Researcher: A histidine stands out at this site, on a strand of the target, a type II toxin-antitoxin system RelE/ParE family toxin from Cyanophyceae. The binder is an 80-residue minibinder.

The target sequence is: MAKAKRQHTFPCGHRGRGQICHRCQQEALAKQAAQHQAADRQQQRQTWQAKFDLDPIDLRGLPRHVVEKARSILQDLQQGEHFKTLKGKRMIFDRTVIRIPVGHRYRLLCREHNGQLLPWRVISHEEYNAYASNKRPVG

The starting design is: SQERREREALAFTRKVIGQAEKRVAKMVKKSVERGRQLFLQFLKKFENMARSIKSPKIRAELERAIAEFKRKFEEAVAAQ

Predicted structure:
Amino acid sequence: MAKAKRQHTFPCGHRGRGQICHRCQQEALAKQAAQHQAADRQQQRQTWQAKFDLDPIDLRGLPRHVVEKARSILQDLQQGEHFKTLKGKRMIFDRTVIRIPVGHRYRLLCREHNGQLLPWRVISHEEYNAYASNKRPVG
Amino acid sequence: SQERREREALAFTRKVIGQAEKRVAKMVKKSVERGRQLFLQFLKKFENMARSIKSPKIRAELERAIAEFKRKFEEAVAAQ
């Protein structure tokens, strides 16, 4: 058994030594690894999509890093962190609205009453500028 | 004026309650346990808002909306 391992052709057509084709074995292991990686990526996508249903506000359609930052801010607010610690500011033309930066290109808007914050939405810098420009009479 | 601010808080909170009802119902269909967790998160915020309202009339209106939110959650759970 351990001796006289001549090179021969296996039924699969590959050449090698021993009783099993090591190339087919390596290919089978590589196929299994690829299948596991694909299943893991599918699970990660499903897990990521499911998280949106648990968010306090709708975060769908935002870049991933913005979603992650918004979730961190929302959790800090839920745990009692003051909006000023999160660099939040009241809007000049509507003091009931707090804006909290989410990165440099997005803002989390919250309505505030007597220290109680209700998160409302995350908007882009462009959307915020349009909102602020139209805020004069409508709030 | 204080009354105007509290009516605005009521109106905004009612909108958020309506959104929360839809999201909680959707989550309950997927998982009663996760739906309950989401419901309790929202409930705490709405109850805190109600406690912050000084006008008894406006607070009572909000408390009725919160009671309906609770009823709809119970209805959604029962439907599973």

How do they meet?

Modeller: Every structure and outcome here is computed, so each is a plausible prediction that no measurement has verified. The binder uses two helices. Its E6, A9 and M49 surround that histidine, target H113, while its F12 and T13 rest on target L118. At a second patch, binder R23, M27, K30, L38 and F42 meet the target stretch from F52 to P56.

Researcher: What does the first trial, R23L in binder helix 1, do?

Modeller: It is expected to reduce affinity. Binder R23 hydrogen-bonds to the backbone of target F52, D53, D55 and P56, where a helix runs into a loop. A leucine side chain cannot donate such bonds, which may be why the variant has no reliable placement.

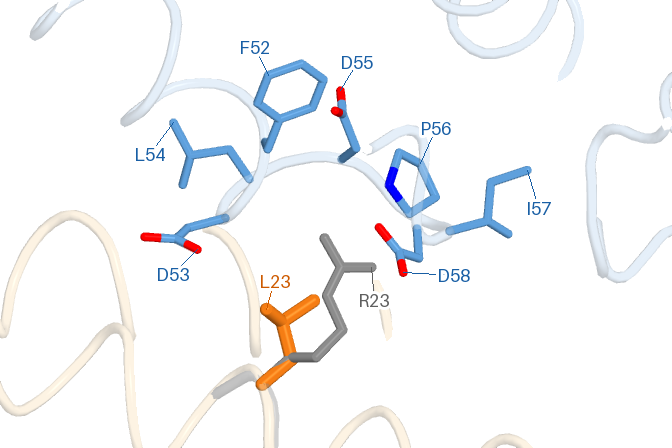
R23L laid onto the earlier pose near target F52 to D58, with the old side chain gray, the new one orange and target residues blue. These views use one predicted model apiece and draw its polar contacts as dashes; the text goes by what most predictions agree on, which may be fewer bonds.

Researcher: And F12Y, on the same helix?

Modeller: Computed binding stays about level. Both rings lie against target R111, L118 and W120, so the added hydroxyl seems to matter little in this design. F12 stays.

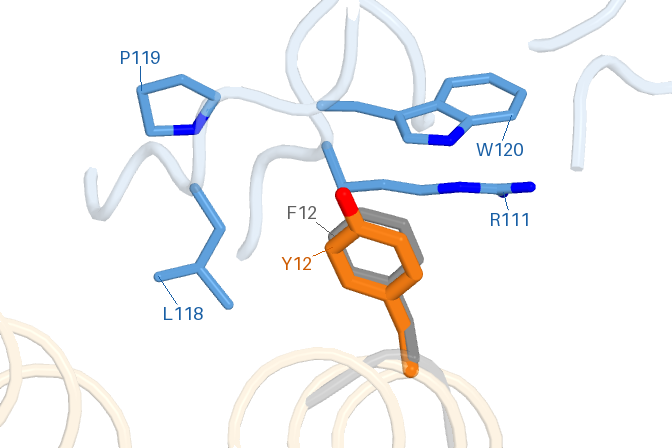
F12Y beside target R111, L118, P119 and W120.

Researcher: How does R23I fare?

Modeller: The predicted effect is negative, and the binding geometry becomes uncertain. Isoleucine offers only a branched hydrocarbon where arginine bonds to the target backbone, so it probably shares leucine's problem.

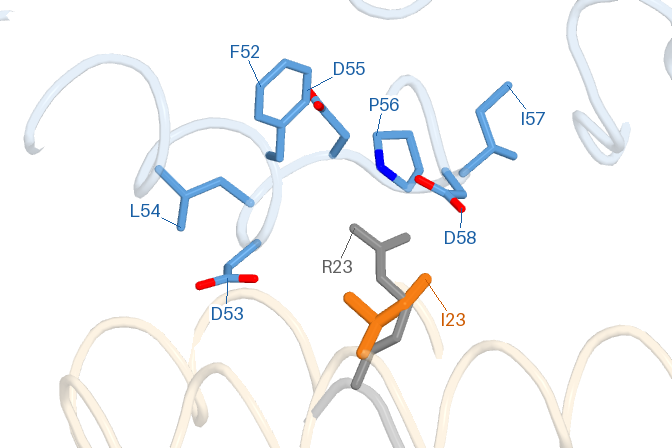
R23I beside the target stretch from F52 to D58.

Researcher: What about F12M?

Modeller: This variant is predicted to bind more weakly. Its contacts cannot be assigned with confidence, but a flexible methionine may be a poor substitute for a flat ring against target R111, L118 and W120.

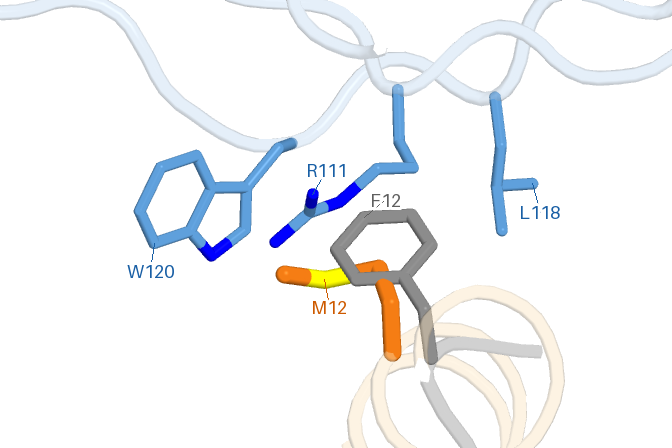
F12M with target R111, L118 and W120.

Researcher: What happens with A9E, also in helix 1?

Modeller: Computed binding goes down. The small methyl group of binder A9 sits against target H113. Glutamate plausibly brings too much bulk and charge for that space, though there is no dependable pose to confirm it.

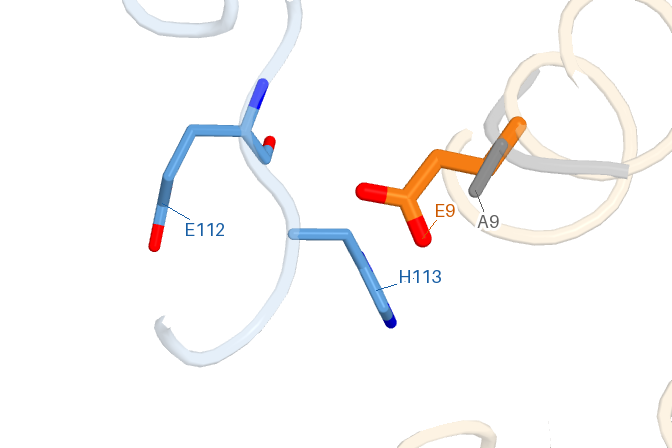
A9E laid onto the earlier pose, next to target E112 and H113.

Researcher: And M49H, in binder helix 2?

Modeller: It is computed to be unfavorable. Methionine fits among target H113, Q116 and L118, whereas the variant finds no convincing arrangement. A rigid, polar ring probably follows that surface less well than a pliable, nonpolar chain.

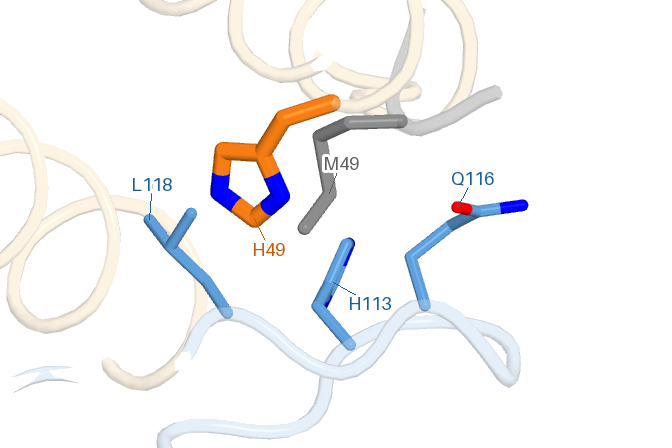
M49H with target H113, Q116 and L118.

Researcher: What does N48L do next door?

Modeller: The predicted effect is neutral. Binder N48 leans on target Q116, and leucine only grazes it, suggesting that this contact contributes little. The mutation is not kept.

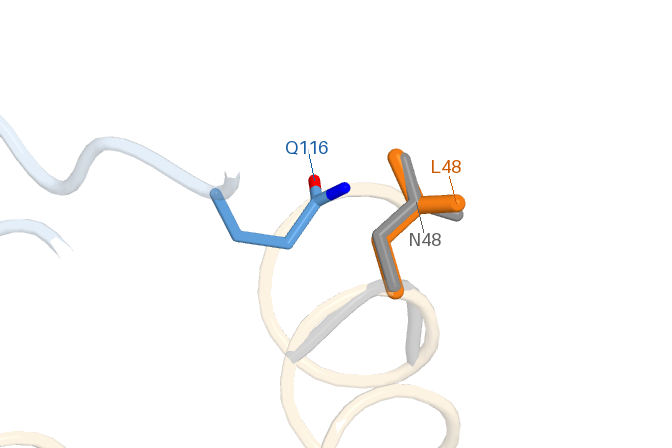
N48L beside target Q116.

Researcher: And N48H?

Modeller: That mutation is expected to reduce affinity, and it leaves the binder's placement in doubt. Since leucine loosens the contact with target Q116 at no apparent cost, the contacts do not explain this result.

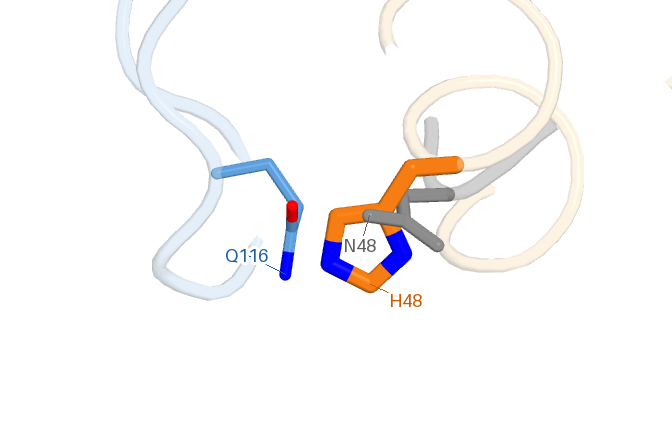
N48H beside target Q116.

Researcher: What comes of R23F?

Modeller: Computed binding falls, with no trustworthy pose. Phenylalanine is large, like arginine, but its ring has no hydrogen-bond donor for the target backbone. Size alone appears insufficient.

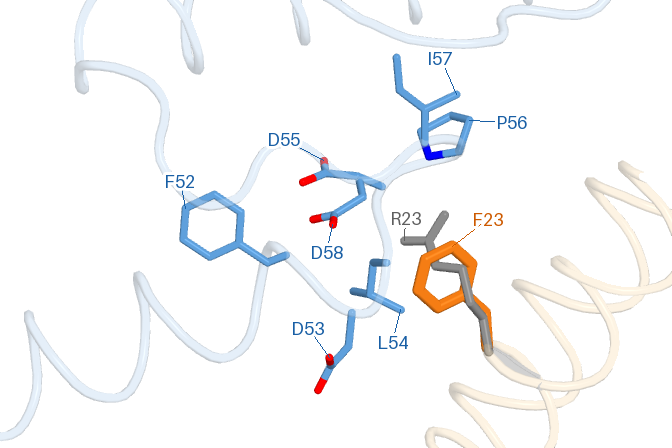
R23F laid onto the earlier pose, alongside target F52 to D58.

Researcher: How about R23N?

Modeller: The predicted effect is negative, and the docking is again unresolved. Asparagine can donate hydrogen bonds, but it is short and uncharged, so it may not reach or attract the backbone groups that arginine does. The starting design remains the best design so far.

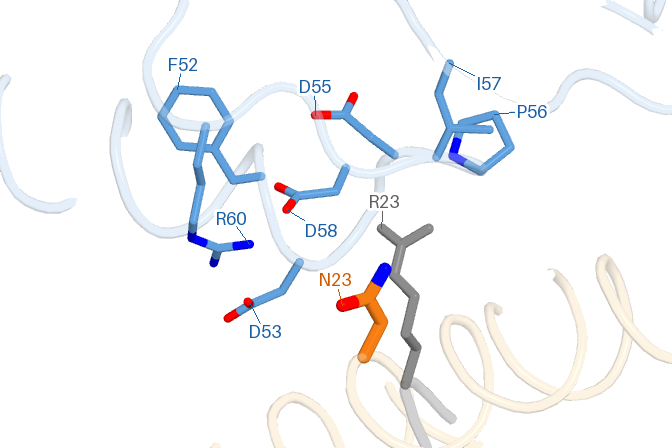
R23N near target F52, D53, D55, P56 and R60.

Researcher: What does E6D do in helix 1?

Modeller: It is expected to enhance affinity by a large margin. Binder E6 simply rests against target H113, while D6 hydrogen-bonds to it. Aspartate keeps the charge on a chain one carbon shorter, which probably positions the carboxylate better for the histidine ring. Binder S52 also gains contact with target Q116. This becomes the best design so far.

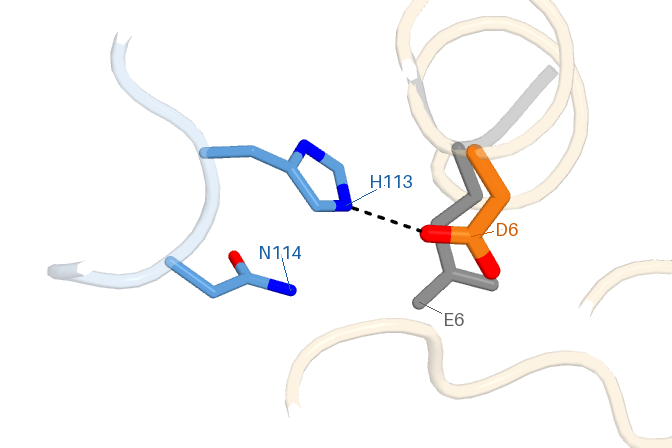
E6D with target H113 and N114.

Researcher: With D6 in place, what does F12Y do?

Modeller: The variant is predicted to bind more tightly, and Y12 is carried forward. Tyrosine stays against target R111 and L118 but gives up W120, and binder R23 loses its bond to target F52. Those losses do not explain the gain. The same mutation is neutral in the starting design, so its effect seems to depend on the surrounding sequence.

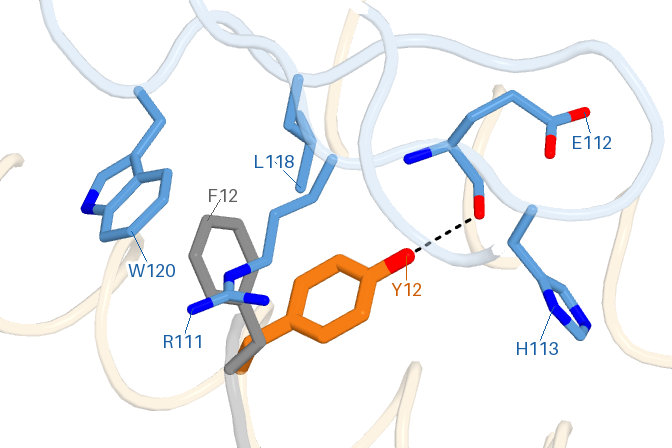
F12Y among target R111, E112, H113, L118 and W120.

Researcher: And M27L, further along helix 1?

Modeller: Computed binding goes up. Binder M27 touches target D53 and L54 at this stage, and leucine touches only D53. Elsewhere, binder D6 switches its hydrogen bond from target H113 to N114, binder Q2 also bonds to N114, and binder Y12 reaches H113. Binder T13 and N48 lose contact with target L118 and Q116, respectively.

The less flexible leucine may let the helix settle differently, though no single contact clearly accounts for the gain. The best design so far now carries E6D/F12Y/M27L.

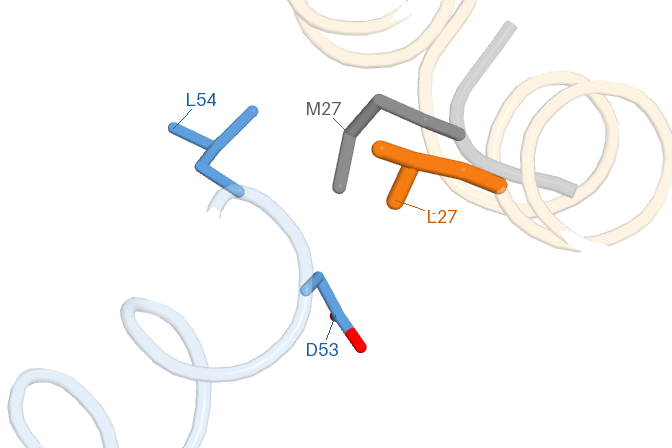
M27L beside target D53 and L54.

Researcher: What is the effect of Y12E?

Modeller: Predicted affinity is about unchanged. Glutamate gives up the ring's contacts with target H113 and L118 but stays against R111 and forms a salt bridge with it, which may compensate. Binder D6 returns to target H113 as the bonds from binder Q2 and D6 to target N114 disappear. Y12 is retained.

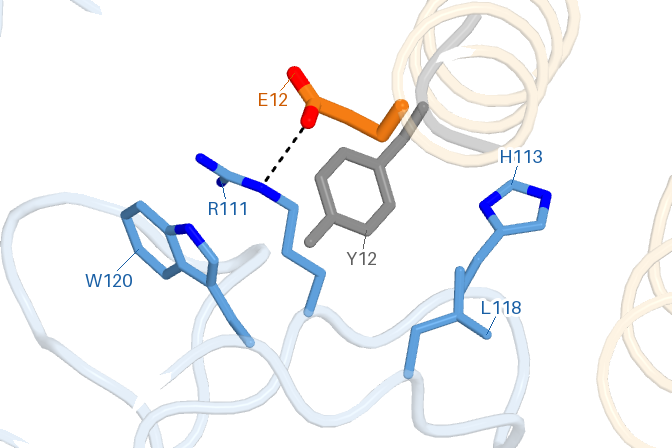
Y12E with target R111, H113, L118 and W120.

Researcher: How does R23K compare?

Modeller: It is computed to be neutral, so R23 stays. Arginine bonds to the backbone of target D53, D55 and P56, and lysine to that of F52 and D55. A long, positive donor seems to be what suits the carbonyls at this helix end, although the other replacements belong to trials on the starting design.

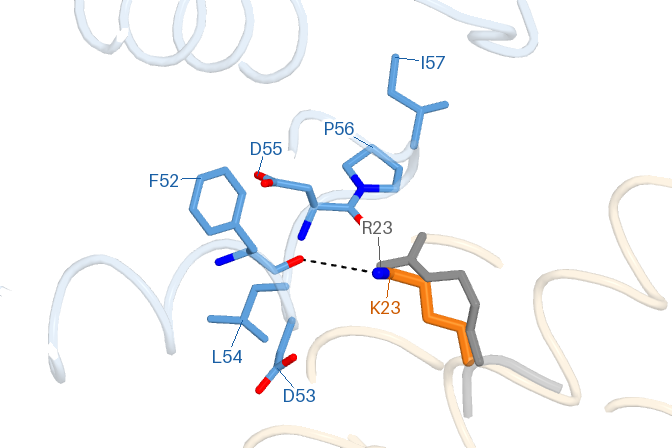
R23K alongside target F52 to I57.

Researcher: And R5Q, near the start of helix 1?

Modeller: Computed binding hardly moves. Binder R5 only brushes target H113 and N114, and glutamine only brushes H113, so the position looks peripheral. Binder D6 again trades target N114 for H113, among other shifts with no net benefit. R5 stays.

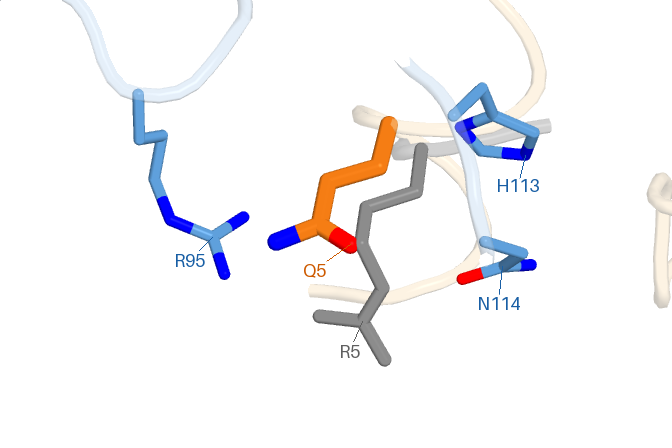
R5Q near target R95, H113 and N114.

Researcher: What about Y12W?

Modeller: It is predicted to bind about as tightly as the best design so far. Tryptophan keeps tyrosine's contacts with target R111, H113 and L118 and adds E112. Binder R34 gains a salt bridge to target D53, while binder Q2 and D6 let go of target N114. Covering more surface apparently brings no net advantage, and Y12 remains.

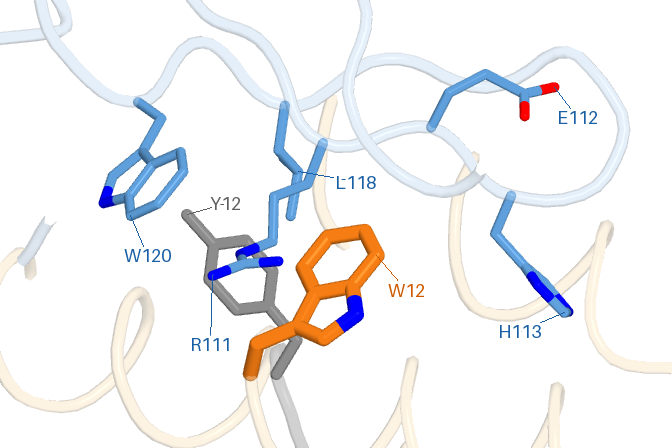
Y12W among target R111, E112, H113, L118 and W120.

Researcher: What does S52N do in helix 2?

Modeller: The predicted effect is neutral, and it is not kept. Both residues make a backbone hydrogen bond to target N114, which may explain the tolerance. Asparagine adds contact with target Q116, but binder F42 and M49 lose theirs with target P56 and H113, respectively. Binder K45 swaps its bond to target Q78 for one to the backbone of target L117.

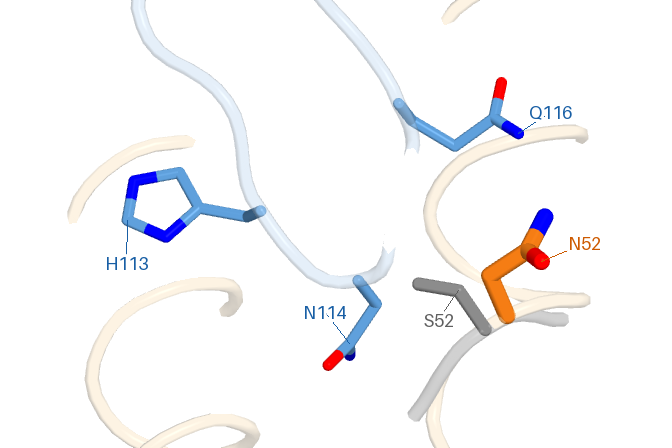
S52N with target H113, N114 and Q116.

Researcher: Which design ranks highest overall?

Modeller: The one carrying E6D/F12Y/M27L. It is predicted to bind far more tightly than the start, with a confidently modelled interface.

Its sequence is: SQERRDREALAYTRKVIGQAEKRVAKLVKKSVERGRQLFLQFLKKFENMARSIKSPKIRAELERAIAEFKRKFEEAVAAQ

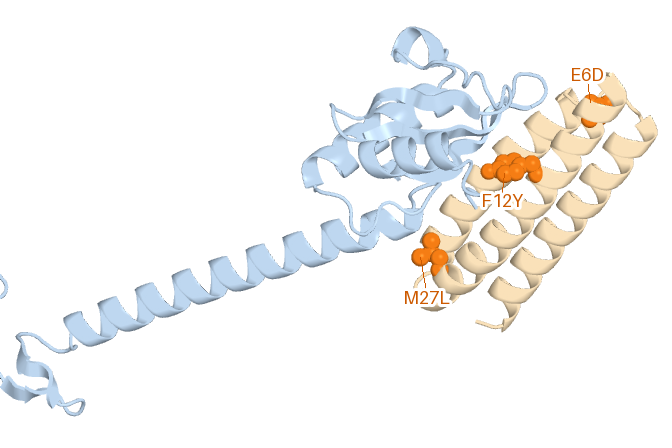
The whole final complex, with the target pale blue, the binder pale orange and the E6D/F12Y/M27L side chains as orange spheres.

Researcher: So what does this target want from a binder?

Modeller: The predictions favor engaging two patches. Around target H113, N114 and L118, they favor a short acidic aspartate at binder position 6, a small alanine at 9 and a flexible, nonpolar methionine at 49. Tyrosine suits position 12, although tryptophan, or a glutamate paired with target R111, does about as well.

At target F52 to P56, they favor arginine or lysine at binder position 23 to bond with the backbone, and leucine over methionine at 27. In the model, binder K30 pairs with target D53, binder L38 and F42 cover target L54 and P56, and binder K45 bonds to target Q78, but no trial tests those positions.

The predictions argue against hydrophobic or short neutral side chains at binder position 23, glutamate at 9, methionine at 12, and histidine at 48 or 49.